Designing a minibinder against ribosomal protein bS20

The target is small ribosomal subunit protein bS20 from Planctomycetota.

Target sequence: MAHSLSAKKRVRQNVKRRQRNRARKSMVRTAIKKFELAVRNHEVQEAEQYYLAVQRRIDKVAAKGTMHKNTASRTKARMAKKLQELQGKEQAG

Starting binder sequence: MEEEEDEEDKELQKLLESAISIGFDLQDIVEDMIAKGKGDKKELQRILDEISKMIDRLEKIRDDN

The predicted pose of the binder on its target:
Amino acid sequence: MAHSLSAKKRVRQNVKRRQRNRARKSMVRTAIKKFELAVRNHEVQEAEQYYLAVQRRIDKVAAKGTMHKNTASRTKARMAKKLQELQGKEQAG
Amino acid sequence: MEEEEDEEDKELQKLLESAISIGFDLQDIVEDMIAKGKGDKKELQRILDEISKMIDRLEKIRDDN
Repeated sequence: MAHSLSAKKRVRQNVKRRQRNRARKSMVRTAIKKFELAVRNHEVQEAEQYYLAVQRRIDKVAAKGTMHKNTASRTKARMAKKLQELQGKEQAG
Repeated sequence: MEEEEDEEDKELQKLLESAISIGFDLQDIVEDMIAKGKGDKKELQRILDEISKMIDRLEKIRDDN
């Protein structure tokens, strides 16, 4: 009796944790969208700051196990390349 | 049967989720201020760090409950 009730509570808590981890993934996507918009608009200083936000959020979700470390590494590399390309255009001009 | 405790737990969880969501919204606002060069960047970064700690603490309360 008591074990059955505890098991049901744990299942509900595990479902809630998975749902809350989805929110942290959504926050990563939000940061990426802001970064990509700044890059698209050639706003170098904004893009640099939003890049730091992306890095911070990706590192957090990877540390929490919400994102696989290989996915986190590939995503960070893509964002870094986009920033470097933007910064290179600014230097050349 | 623990249905009434389950309902009280759901109410607590809803309040915690709301507080955490507000914390994420505040992070977004502060990050926008930093990105747009508005305000004292060093103080805003410190505020951002404190918001992150607050969210982590709220999540721990939610997860331990």

All structures and binding effects described here are predicted by computation rather than measured in a laboratory.

The first design substitutes D64→N at the end of the binder's second helix, where the aspartate has no lasting contact with the target. D64→N makes predicted binding essentially no different. The asparagine only grazes target Q13, which probably adds little. The starting binder remains the parent sequence, the best so far and the basis for the next design.

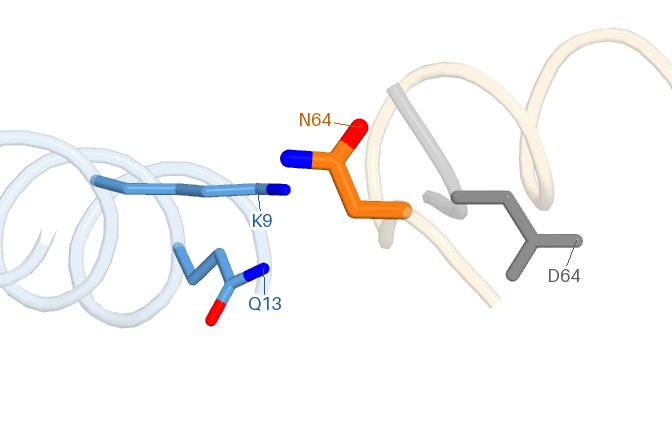
D64→N near target K9 and Q13, with the old side chain gray, the new one orange and target residues blue. These views use one predicted model apiece and draw its polar contacts as dashes; the text follows the consensus of the predictions, so the two can differ.

Q45→K alters a second-helix glutamine that brushes target R56. From what the model says, Q45→K likely diminishes binding greatly. No reliable bound arrangement emerges. A positive lysine beside a positive arginine may cause repulsion.

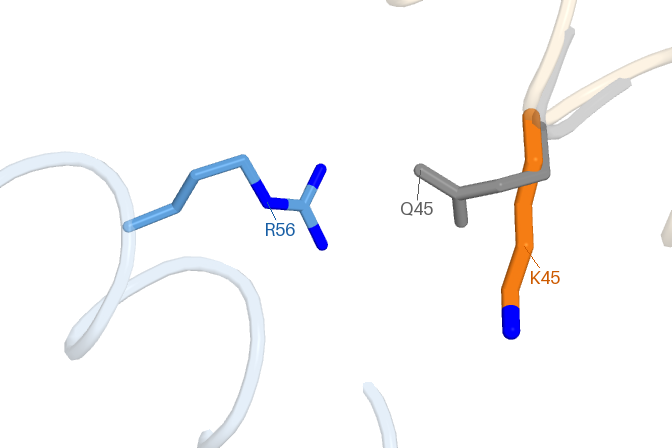
Q45→K laid onto the parent's pose, with target R56.

D6→Y/F24→L changes the first helix, where D6 forms a salt bridge with target R12 and F24 rests against target R24 and M27. This variant is predicted to bind about as strongly as the parent sequence, which is retained. Y6 has no steady partner, L24 keeps contact only with target M27, and binder E31 gains a salt bridge to target R56. The lost contacts may be dispensable, or the gain may offset them.

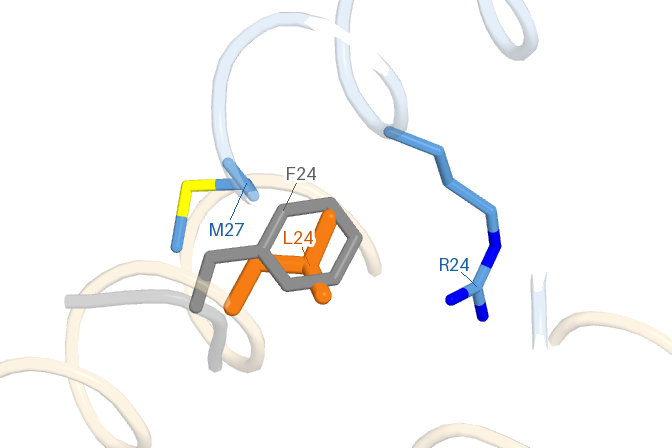
F24→L with target R24 and M27.

D28→Y replaces a first-helix aspartate that pairs with target R57. Predicted binding strength seems lower than for the parent sequence. The complex cannot be modelled with confidence, but a neutral, bulky tyrosine cannot keep the salt bridge, which plausibly explains the decline.

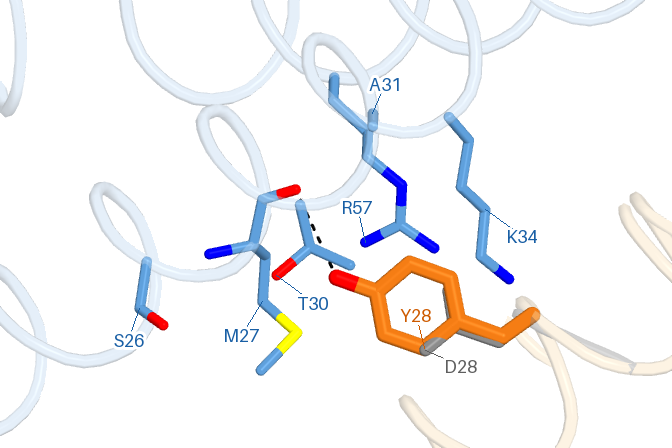
D28→Y with target residues including M27, K34 and R57.

Consider S18→A, at a first-helix position with no stable target contact. Relative to the parent sequence, computed affinity is neither appreciably raised nor lowered. Alanine also stays clear of the target, and its greater tendency to form a helix brings no evident benefit. The serine stays.

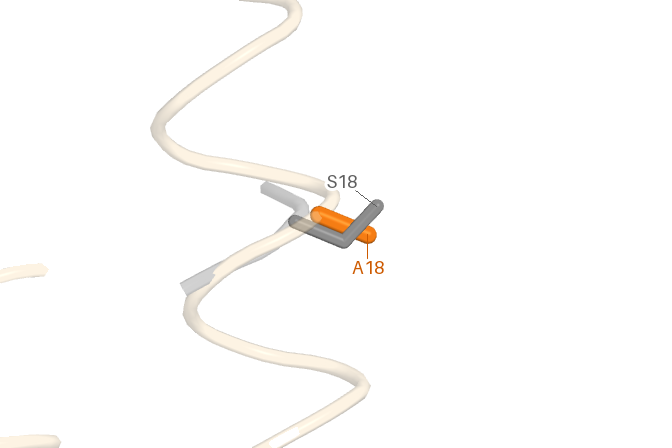
S18→A, with no target residue close enough to draw.

D9→S replaces an aspartate early in the first helix that has no steady partner on the target. The substitution makes predicted binding much stronger. S9 hydrogen-bonds to target R12, and farther along the helix binder D28 and E31 gain salt bridges to target K34 and R56, respectively. The small hydroxyl side chain may let the helix settle better against the target. This design becomes the parent sequence.

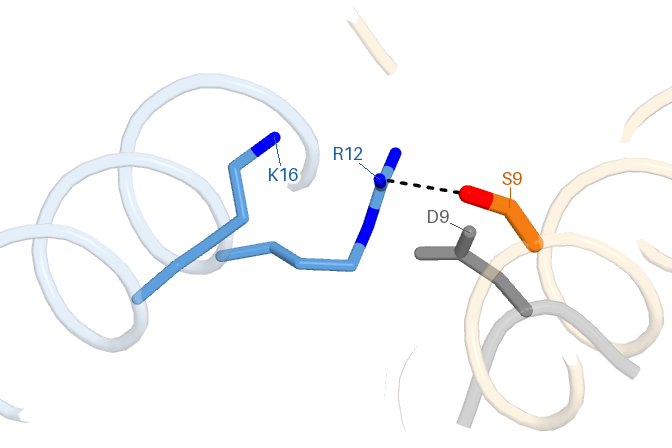
D9→S with target R12 and K16.

D28→Y/E31→Y replaces two first-helix acids: D28 bridges to target K34 and R57, and E31 to target R56 and R57. According to the model, the pair likely diminishes binding sharply. The binder finds no convincing placement. Losing both charges opposite this basic patch is a reasonable explanation, although E31→Y is not tested alone.

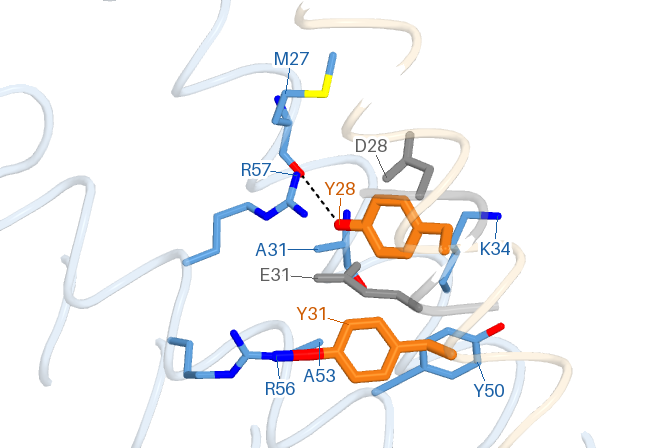
D28→Y/E31→Y with target residues including K34, R56 and R57.

A35→P/L48→I involves both helices. A35, late in the first, lies against target Y50, while L48, in the second, lightly touches target R56. The variant is predicted to bind far less strongly than the parent sequence, and its bound position is uncertain. Proline lacks the backbone hydrogen needed for helical hydrogen bonding and may distort this turn, but the isoleucine could also contribute.

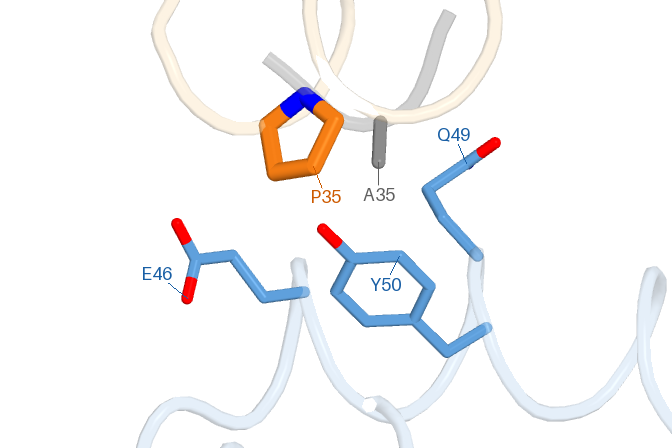
A35→P with target E46, Q49 and Y50.

L48→Y/D63→E changes the second helix, where L48 skims target R56 and D63 forms a salt bridge with target R20. Computed binding strength seems far lower than for the parent sequence. No dependable complex is obtained. Tyrosine may crowd the interface, or the longer glutamate may misplace its charge; the effects cannot be separated.

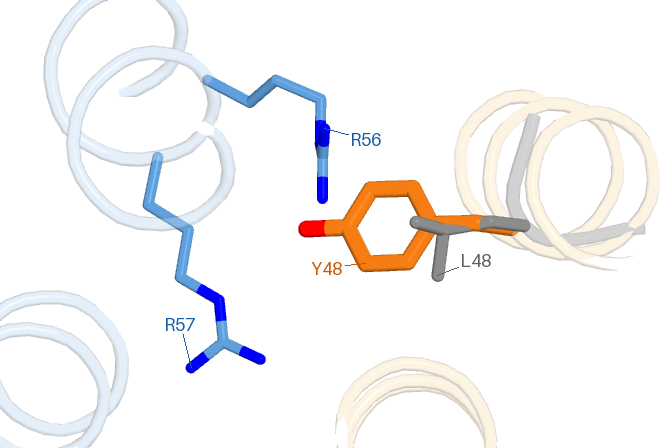
L48→Y laid onto the parent's pose, with target R56 and R57.

Consider D56→L/E59→K, also in the second helix. D56 pairs with target R24 and K60, while E59 lies against target R20 and pairs with target R24 and K64. Relative to the parent sequence, predicted affinity is greatly lowered. The new contacts cannot be assigned reliably. Removing one negative charge and reversing another probably turns attraction to this basic patch into repulsion.

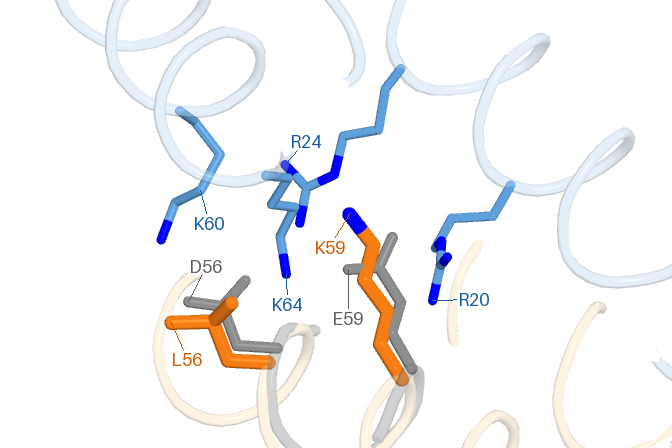
D56→L/E59→K laid onto the parent's pose, with target R20, R24, K60 and K64.

I22→V shortens a first-helix side chain that has no lasting target contact. It makes predicted binding weaker. Valine does not engage the target either, so the contacts do not explain the result. Poorer packing or helix stability within the binder is one possibility.

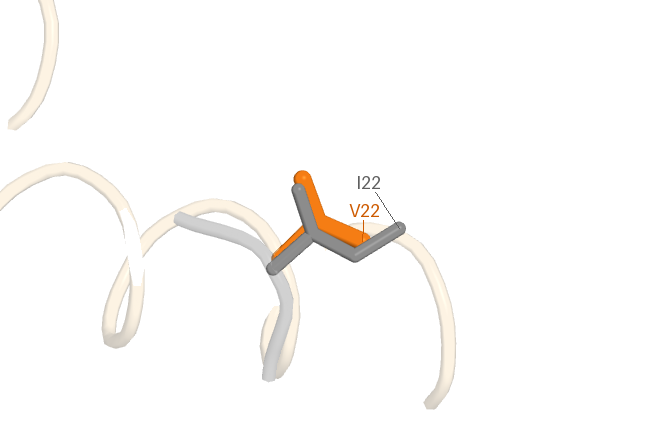
I22→V, with no target residue close enough to draw.

Q13→D/E31→D alters the first helix, where Q13 grazes target K16 and E31 bridges to target R56 and R57. From what the model says, the pair likely enhances binding. D13 forms a salt bridge with target K16, and D31 keeps both arginine partners. Elsewhere, binder K41 gains a hydrogen bond to target Q49, while binder D28 loses its bridge to target K34. The new charge pair may help, but so may the shorter acid at 31. Both substitutions join S9 in the parent sequence.

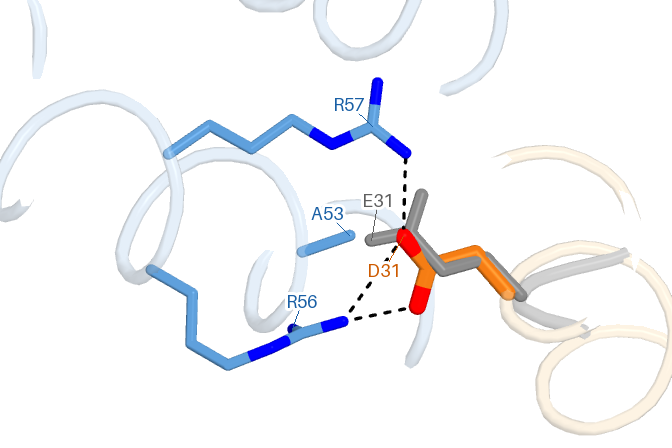
E31→D with target A53, R56 and R57.

D64→N is now made in this parent sequence, where D64 again has no steady target contact. The variant is expected to bind less strongly than its parent. N64 brushes target K9, and binder D6 gains a salt bridge to target R12, neither of which explains the decline. The same substitution is neutral in the starting binder, so its effect appears to depend on the rest of the sequence.

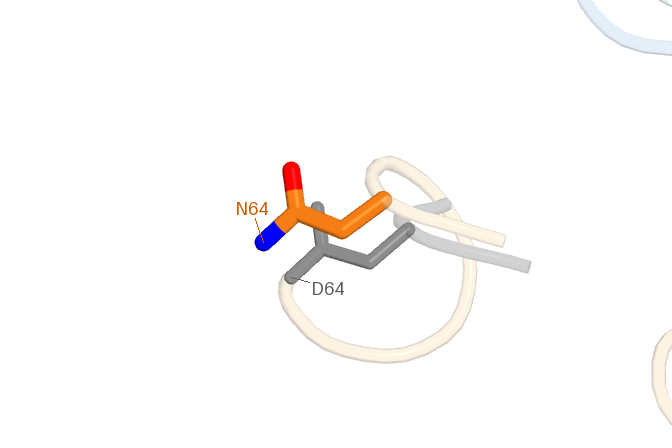
D64→N, with no target residue close enough to draw.

E17→Y replaces a first-helix glutamate that only just reaches target Q19. Predicted binding strength seems higher than for the parent sequence. Y17 packs against target Q19, suggesting that a broad ring suits this neutral partner better than a charge does. Binder D6 gains a salt bridge to target R12, and binder K10 and D13 settle against target R12 and K16, respectively. Meanwhile, binder F24 and D56 lose their contacts with target R24, and binder E59 loses its bridge to target K64. Y17 is carried forward.

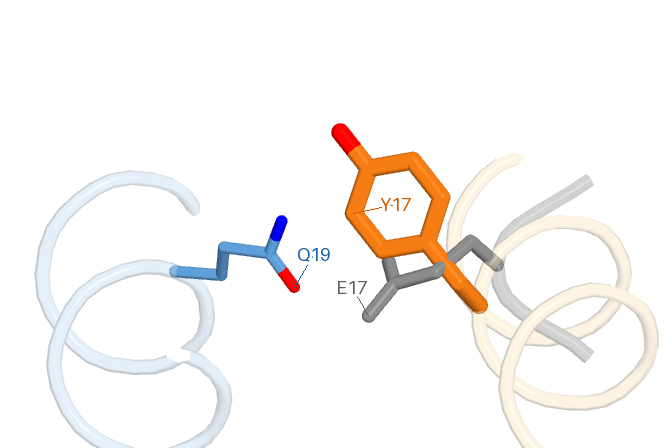
E17→Y with target Q19.

Consider D13→N, where the first-helix aspartate now rests against target K16. Relative to the parent sequence, modelled affinity is sharply lowered, and no trustworthy bound structure results. Asparagine is similar in size but uncharged, so attraction to the target's nearby basic residues probably matters here.

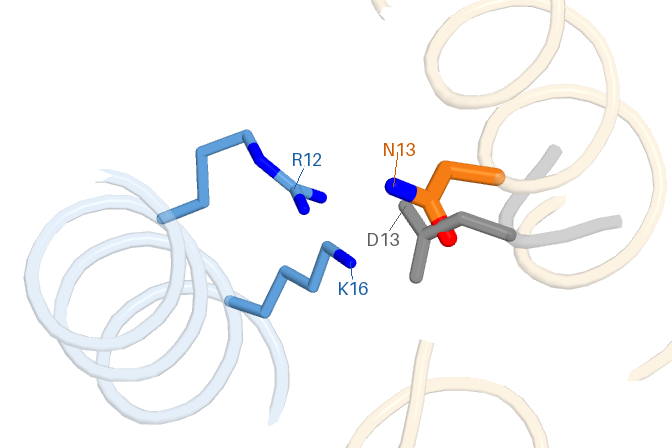
D13→N with target R12 and K16.

F24→E/Q27→K changes the middle of the first helix. F24 lies against target A23 and M27, and Q27 lightly touches target M27 and R57. The pair makes predicted binding much weaker, leaving the binder's placement unresolved. Glutamate probably suits the nonpolar patch poorly, and lysine may repel target R57; either or both could be responsible.

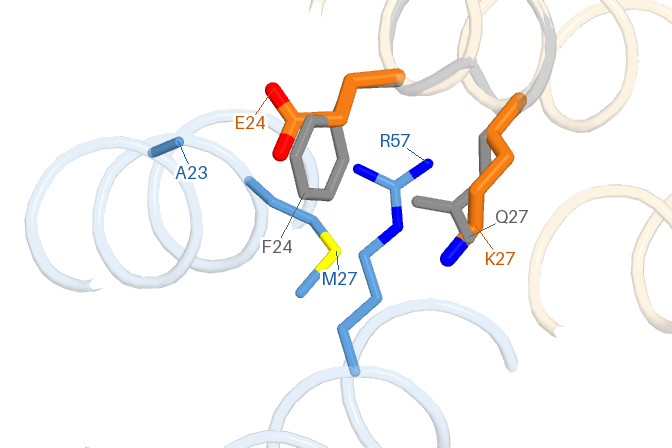
F24→E/Q27→K laid onto the parent's pose, with target A23, M27 and R57.

The best design overall carries D9→S/Q13→D/E17→Y/E31→D. It is predicted to bind far more strongly than the starting binder, and its interface is modelled with confidence.

Final binder sequence: MEEEEDEESKELDKLLYSAISIGFDLQDIVDDMIAKGKGDKKELQRILDEISKMIDRLEKIRDDN

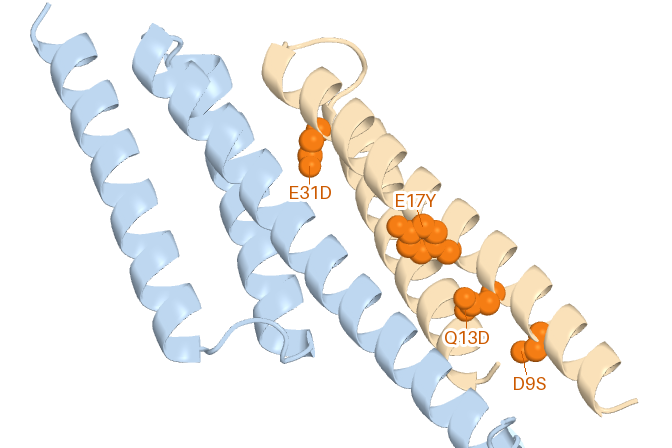
The whole final complex, with the target pale blue, the binder pale orange and side chains that differ from the start as orange spheres.

For this basic target, the predictions favor a binder with well-placed acids along both helices. In the first, D13 meets target K16, D28 and D31 face the target's R56 and R57 patch, and D32 pairs with target K34. In the second, D56 pairs with target K60 and K64, E59 with target R24, and D63 with target R20. Some of these roles rest only on modelled contacts or paired substitutions.

An acid is not preferred everywhere. The predictions favor a small hydrogen-bonding serine at binder position 9, facing target R12, and a tyrosine at 17, facing target Q19. Binder position 24 appears to suit a nonpolar side chain, phenylalanine or leucine, against target M27, and alanine at 35 fits against target Y50.

The predictions argue against neutralizing binder D13, D28 or, in the later background, D64, against lysine at 45, and against shortening I22. Less certainly, because the substitutions come in pairs, they also disfavor losing the acids at 31, 56 and 59, glutamate at 24 or 63, lysine at 27, proline at 35, and isoleucine or tyrosine at 48.